# Nanobody variants against a Nitrospirota tetracycline repressor-like protein

The starting design was a 125-residue nanobody (VHH) that could not be placed reliably on its target, a tetracycline repressor-like C-terminal domain-containing protein from Nitrospirota. The target sequence may cover just one domain. All structures and binding effects described here were predicted by computer, and none was measured.

Target sequence: MLEFGLSDPLRRGCMMTNTVMELAPHEKDIALKVSGRLQMAEEGFFQLLTRAKQEGELAKNKDPRALARVLVTMMQGTIVMIKAGTPADAVRQTAEAALSILE

Starting nanobody: DVQLVESGGGLVQPGGSLRLSCAASGRSLLLRNMGWFRQAPGKAREFVVAIDLFGLTKDAVSLEGRFTISRDNAKNTVYLQINSLRPEDTAVYYCASLKKASLFPEPFDGEYAYWGQGTLVTVSS

Structure prediction before any mutation:
Amino acid sequence: MLEFGLSDPLRRGCMMTNTVMELAPHEKDIALKVSGRLQMAEEGFFQLLTRAKQEGELAKNKDPRALARVLVTMMQGTIVMIKAGTPADAVRQTAEAALSILE
Amino acid sequence: DVQLVESGGGLVQPGGSLRLSCAASGRSLLLRNMGWFRQAPGKAREFVVAIDLFGLTKDAVSLEGRFTISRDNAKNTVYLQINSLRPEDTAVYYCASLKKASLFPEPFDGEYAYWGQGTLVTVSS
């Protein structure tokens, strides 16, 4: 079993994905709170990618905002695939392929 | 490529604490997943703890939370804090890096492309 720290985005993302898929159509307040958490994750990725671009670890032609949005989407999709029983090696391969957009 | 150099190993008494450092050169660790592994004499290399580029961590459950990884991207350095040291923690400790970024901390040593030379920790009675 994977063990994560207190600020574990994967664990939080798993809960957010379940909430969006199961509860968000039924409650506007819940949908707004989940959307806010996804926007916070996007901002975190955006800040990381912006710094990576400034330090030369991300190519100058990459758009950190667009990439951050893709990463949030891919993280949520990965969590759905895990809950659907996708084998761990396939999930890892998908995550590696998704992160190749940073090259 | 990235070059990794561990430091901070040495002789410590049981119950003590020690902090190991892993300094990187050649490339930034900013977009890299990192891990710590160890190899005791006559044993296979085993997973200790890993961290991904987003700060998510995973540790080996058998080590009972005594090992904590952290990173300082400004210093291009990853740390291993070892608490409540026991004689069975005597080993060469290795810092390692994945070739590419990943969404998850990686516990399997076969996935790591870059390895340091290791630093020896000896716990004596």
């Amino acid at each position: 079993m994977l063990e994560f720290g207190l600020s574990d985005p994967l664990r939080r993302g798993c809960m957010m994905t379940n909430t969006v898929m199961e509860l968000a159509p039924h409650e506007k307040d819940i949908a707004l709170k989940v959307s806010g958490r996804l926007q916070m994750a996007e901002e975190g990725f955006f800040q990381l990618l912006t710094r990576a671009k400034q330090e030369g670890e991300l190519a100058k032609n990459k758009d950190p905002r667009a990439l951050a949005r893709v990463l949030v989407t891919m993280m949520q999709g990965t969590i759905v695939m895990i809950k659907a029983g996708t084998p761990a090696d396939a999930v890892r391969q998908t995550a590696e392929a998704a992160l190749s957009i940073l090259e | 490529d990235v070059q990794l150099v561990e430091s901070g190993g040495g002789l410590v008494q049981p119950g003590g604490s020690l902090r190991l450092s892993c300094a990187a050169s050649g490339r930034s660790l900013l977009l890299r997943n990192m891990g710590w592994f160890r190899q005791a004499p006559g044993k296979a290399r085993e997973f200790v703890v890993a961290i991904d580029l987003f700060g998510l961590t995973k540790d080996a459950v058998s080590l009972e939370g005594r090992f904590t990884i952290s990173r300082d991207n400004a210093k291009n350095t990853v740390y291993l804090q070892i608490n409540s040291l026991r004689p069975e923690d005597t080993a060469v400790y290795y810092c390692a890096s994945l070739k590419k970024a990943s969404l998850f901390p990686e516990p399997f040593d076969g996935e790591y492309a870059y390895w340091g030379q290791g630093t020896l920790v000896t716990v004596s009675s």

Numbering runs sequentially along each chain and follows no antibody scheme. Residues belong to the nanobody unless marked as the target's. Each variant was made from, and compared with, the parent sequence, meaning the best design up to that point.

## 1. Positions 28 and 59

The replacements S to T at position 28 (CDR1) and D to P at position 59 (CDR2) left computed binding about the same. Neither design settled into a reliable pose, so there were no contacts to compare. The starting design remained the parent sequence.

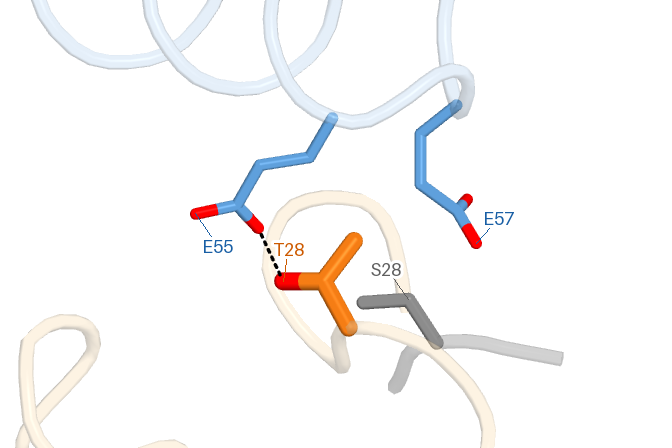
S to T at position 28 is shown with target E55 and E57, with the old side chain in gray, the new one in orange and target residues in blue. Throughout, dashed lines are the polar contacts of just the one model drawn; a bond that most other predictions lack is treated as absent in the text.

## 2. Positions 30 and 53

With L to Y at position 30 (CDR1) and L to R at position 53 (CDR2), the variant underperformed in silico. Its placement was still uncertain, so contacts could not explain the decline. Both leucines stayed.

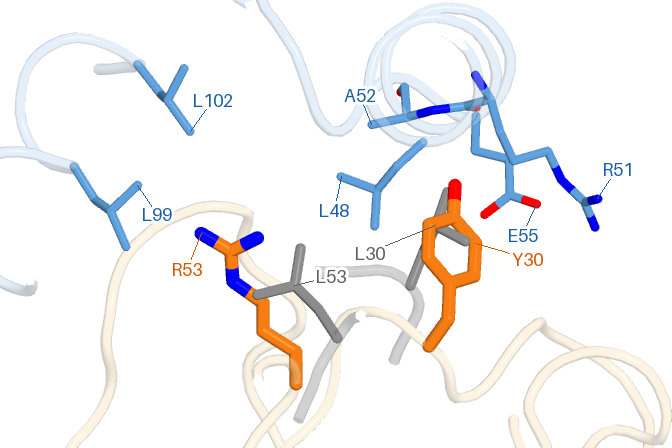
L to Y at position 30 and L to R at position 53 appear with target L48, R51, A52, E55, L99 and L102.

## 3. Positions 54 and 101

Computed binding went up after F to L at position 54 (CDR2) and A to I at position 101 (CDR3), and a defined pose emerged. L54 lay against target F45 and M75. I101 rested on target L99, L102 and E103, with a backbone hydrogen bond to the last of these.

Branched aliphatic side chains suit such largely nonpolar helical surfaces, and the two may have anchored their loops, although their contributions were not separated. This variant became the parent sequence.

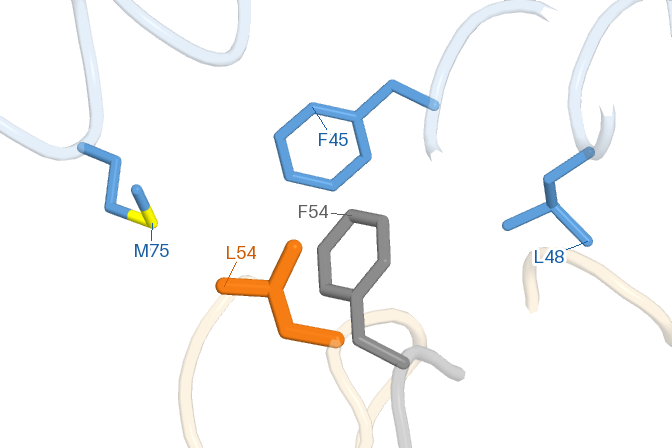
F to L at position 54 is drawn with target F45, L48 and M75.

## 4. Positions 31 and 53

Combining L to Q at position 31 (CDR1) with L to N at position 53 gave a variant expected to be a much weaker binder. In the parent sequence, L31 nestled among target L48, L49, A52 and E57 and made a backbone hydrogen bond to that glutamate, while L53 touched target F45. With polar amides in both places, no reliable pose remained, probably because they covered the hydrophobic patch poorly. Neither was kept.

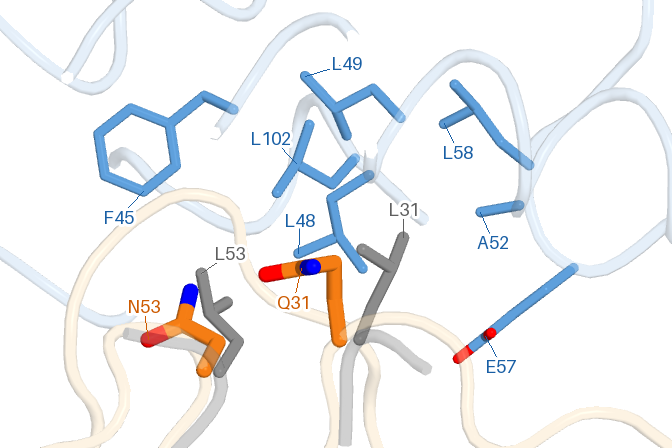
L to Q at position 31 and L to N at position 53 are laid onto the earlier pose, with target F45, L48, L49, A52 and E57.

## 5. Positions 28 and 52

The variant carrying S to A at position 28 and D to N at position 52 (CDR2) outperformed the parent sequence in silico. S28 had touched and hydrogen-bonded to target E55 and E57, whereas A28 only leaned on target E55. Position 52 had no lasting target contact in either form.

The contacts did not account for the gain. Removing a negative charge may have helped against a site bearing several glutamates, but that is an inference. Both replacements were carried forward.

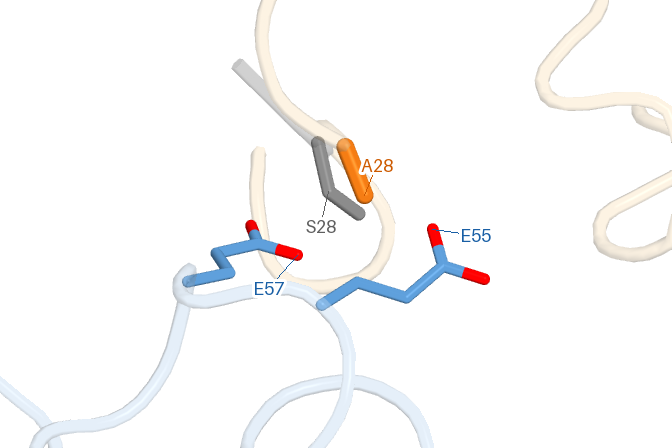
S to A at position 28 is shown beside target E55 and E57.

## 6. Position 53

On its own, L to M at position 53 raised computed binding. The leucine, which by then rested on target L48, gave way to a methionine with the same partner, and a backbone hydrogen bond from framework residue A74 to target R51 disappeared. No new contact explained the improvement, though the flexible, unbranched methionine may have fitted the surface more comfortably. M53 joined the parent sequence.

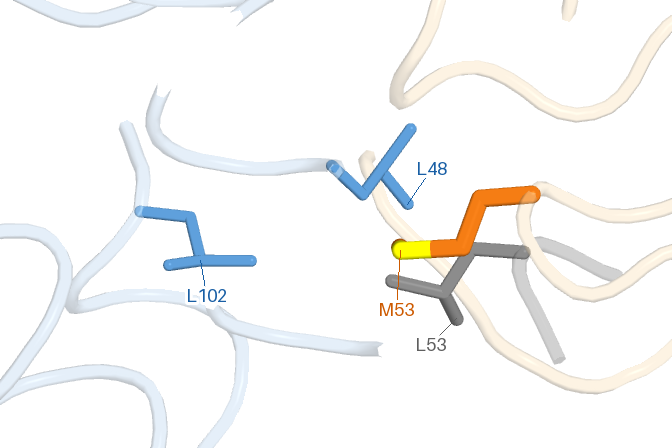
L to M at position 53 appears with target L48 and L102.

## 7. Positions 53 and 54

Computed binding fell sharply with M to Q at position 53 and L to Y at position 54. Q53 lost the hold on target L48, and Y54 met target F45 as the leucine had. The pose shifted, and R32 gained a salt bridge to target E57.

Glutamine is about as long as methionine, so its polarity was a plausible cause, as was the bulk of the tyrosine. The parent sequence stood.

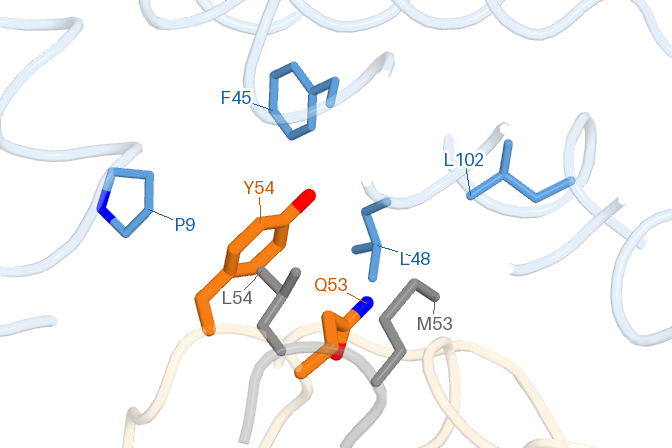
L to Y at position 54 and M to Q at position 53 are drawn with target F45, L48 and L102.

## 8. Positions 28 and 104

A variant with A to L at position 28 and F to L at position 104 (CDR3) underperformed badly in silico. It adopted a different pose, in which L28 had no stable partner in place of target E55. F104 had covered target R92 and A95, but L104 sat against target L99 and S100. A flat ring can lie along an arginine side chain, so its removal may have unseated CDR3, though the larger residue at 28 could also have contributed. Both were dropped.

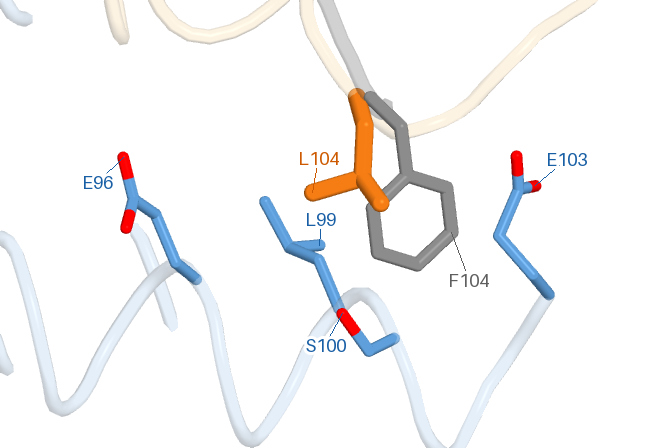
F to L at position 104 is shown with the old binder laid onto the new pose, alongside target E96, L99, S100 and E103.

## 9. Positions 29 and 102

L to M at position 29 (CDR1), together with S to N at position 102 (CDR3), was expected to give a far weaker binder. Both positions remained marginal: 29 grazed target E57 before and after, and N102 brushed target R92 as well as the serine's neighbor, target L99.

Elsewhere, A28 left target E55 and I101 left target L99. New contacts from R27 to target G56, R32 to target E57 and A74 to target R51 did not compensate. The replacements may have disturbed the shape of the loops, and they were discarded.

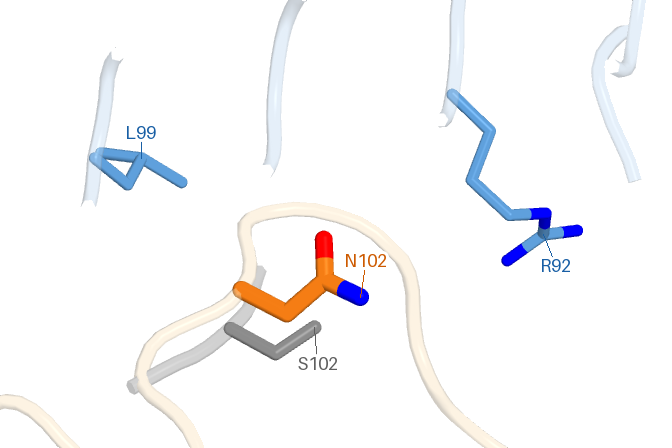
S to N at position 102 appears with target R92 and L99.

## 10. Positions 102 and 103

After S to F at position 102 and L to M at position 103 (CDR3), computed binding went down. Where the serine had only skimmed target L99, F102 lay across target R92, A95 and E96. M103 kept the leucine's contact with target L99 and added target M75. F104 also reached target V91, and A74 hydrogen-bonded to target R51.

The broader interface did not explain the decline, and showed that extra contact need not improve a design. The parent sequence was unchanged.

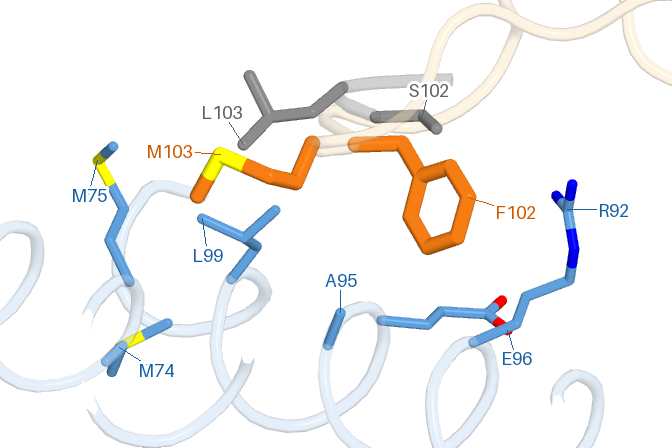
L to M at position 103 and S to F at position 102 are drawn with target M75, R92, A95, E96 and L99.

## 11. Positions 53 and 101

Pairing M to T at position 53 with I to Y at position 101 caused a large drop in computed binding. The short threonine hardly reached target L48. Y101 still touched target L99, L102 and E103 but lacked the backbone hydrogen bond. The pose shifted, and F104 came away from target A95. Too little side chain at one site and too much at the other may both have mattered, and neither replacement was retained.

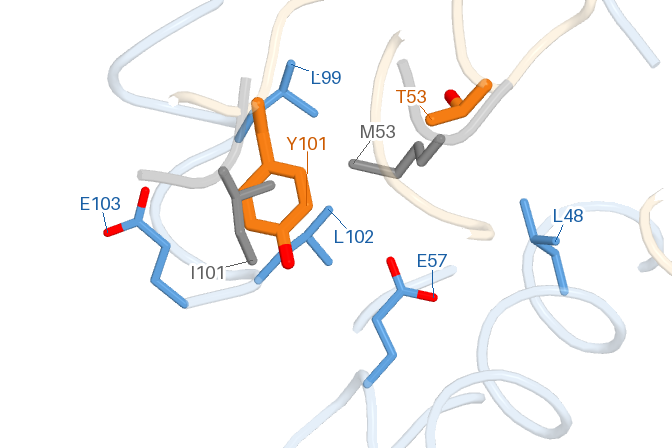
I to Y at position 101 and M to T at position 53 are shown with target L48, L99, L102 and E103.

## 12. Positions 29 and 53

The variant with L to P at position 29 and M to I at position 53 underperformed by a wide margin in silico. L29 had been at the fringe of target E57 and M53 on target L48, but the variant could not be placed reliably. Proline may have distorted the CDR1 backbone, or the β-branched isoleucine may have fitted poorly despite being hydrophobic. The parent sequence was kept.

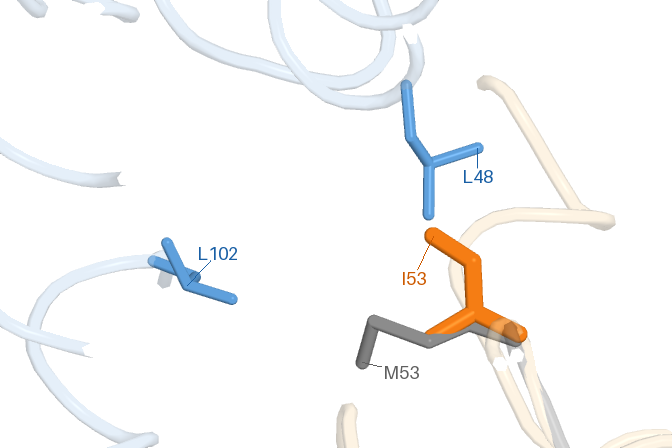
M to I at position 53 is laid onto the earlier pose, with target L48 and L102.

## 13. Position 101

A lone replacement, I to W at position 101, sent computed binding steeply down. Tryptophan touched the same target residues, L99, L102 and E103, yet target E103 lost both the backbone hydrogen bond from this position and its salt bridge with R32. Tyrosine had lacked the same hydrogen bond, which suggested that a large ring here keeps the backbone from its partner. I101 stayed.

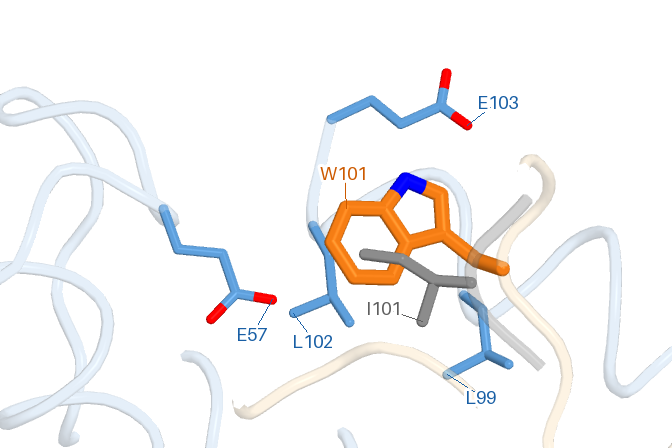
I to W at position 101 appears with target E57, L99, L102 and E103.

## 14. Positions 30 and 98

With L to R at position 30 and L to R at position 98 (CDR3), the nanobody was expected to be a stronger binder. R30 preserved the leucine's contacts with target R51 and A52 and its backbone hydrogen bond to target E57. It added contact with target L48 and a salt bridge to target E55. L98 had lacked a consistent partner, whereas R98 paired with target E96, which K100 no longer did. R32 also gained a salt bridge to target E57.

Arginine offers a nonpolar stem and a charged tip, which plausibly suited a hydrophobic surface edged with glutamates. The two replacements were tested only together, and both entered the parent sequence.

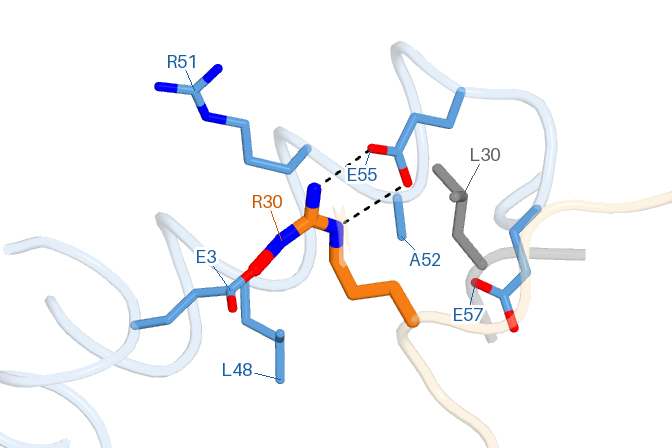
L to R at position 30 is drawn with target L48, R51, A52, E55 and E57.

## 15. Positions 28 and 29

A to K at position 28 and L to N at position 29 lowered computed binding greatly. A28 had rested on target E55 and L29 had lightly touched target E57, but no dependable pose survived. Nearby glutamates were thus no guarantee that a positive charge would help. The lysine may have been too large, or L29 may have been supporting the loop. Both were rejected.

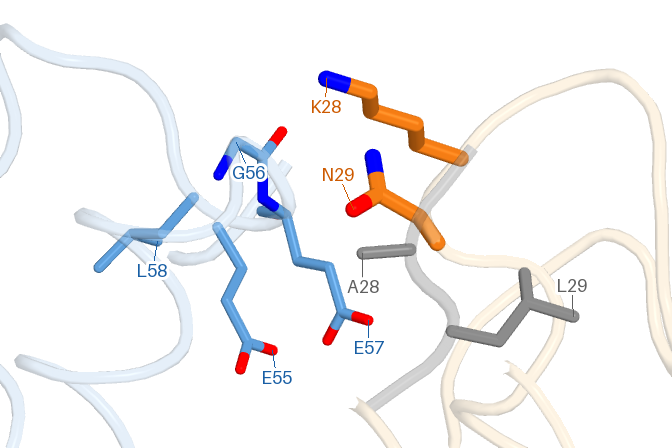
A to K at position 28 and L to N at position 29 are shown with target E55, G56, E57 and L58.

## 16. Positions 31 and 55

The variant bearing L to K at position 31 and G to S at position 55 (CDR2) was expected to be a much weaker binder. It had no well-defined pose. G55 had made no regular target contact, while L31 had sat among target L48, L49, A52 and E57. As with glutamine earlier, a polar group in that mostly hydrophobic spot was the likelier cause, although the serine could not be excluded. The parent sequence was retained.

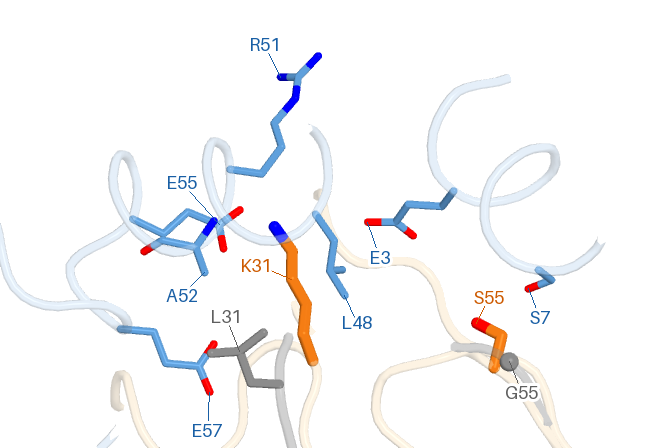
L to K at position 31 and G to S at position 55 are laid onto the earlier pose, with target L48, R51, A52, E55 and E57.

## 17. Positions 55 and 104

Computed binding was essentially unchanged by G to Y at position 55 and F to Y at position 104. Y55, like the glycine, formed no persistent target contact. Y104 stayed on target R92 but lost target A95, and K100 regained its salt bridge to target E96. The result was consistent with either aromatic ring serving at 104. The parent sequence did not change.

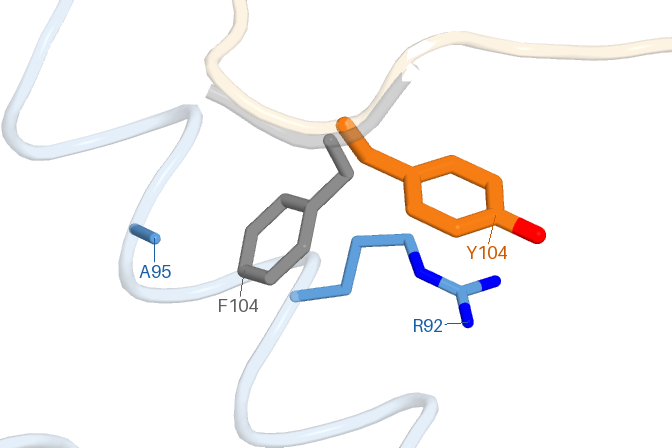
F to Y at position 104 appears with target R92 and A95.

## The resulting design

Variant 14 was the best overall. It far outperformed the starting design in silico, with a moderately confident predicted interface, and differed from it by A28, R30, N52, M53, L54, R98 and I101.

Final nanobody: DVQLVESGGGLVQPGGSLRLSCAASGRALRLRNMGWFRQAPGKAREFVVAINMLGLTKDAVSLEGRFTISRDNAKNTVYLQINSLRPEDTAVYYCASRKKISLFPEPFDGEYAYWGQGTLVTVSS

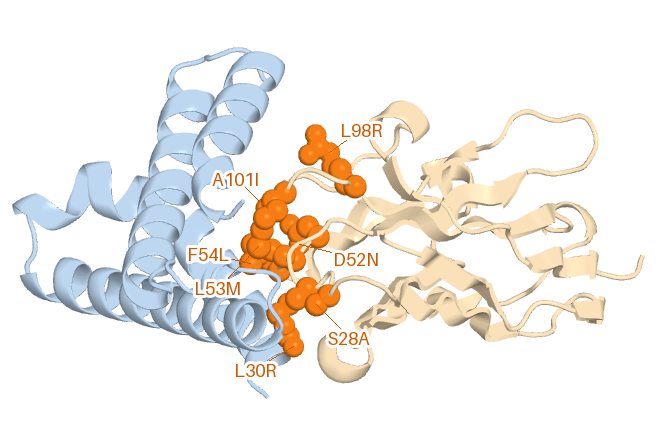
The whole final complex is shown with the target in pale blue, the nanobody in pale orange and the side chains that differ from the start as orange spheres.

## What the target wants from a binder

The predictions favored hydrophobic side chains of moderate size on the target's helices. L31 covered target L48, L49 and A52, M53 met target L48, and L54 met target F45. In CDR3, I101 lay on target L99 and L102, L103 on target M75 and L99, and an aromatic ring at 104 on target R92. The backbones at 30 and 31 bonded to target E57, and that at 101 to target E103.

Around this core, the models favored complementary charges: R30 for target E55, R32 for target E57 and E103, R98 for target E96, and E106 for target R92.

The predictions argued against polar residues at 31 and 53, β-branching at 53, large rings at 101, long side chains at 28, and replacing L29 or S102. Of these, only the cost of tryptophan at 101 was isolated, and the rest were inferred from paired replacements.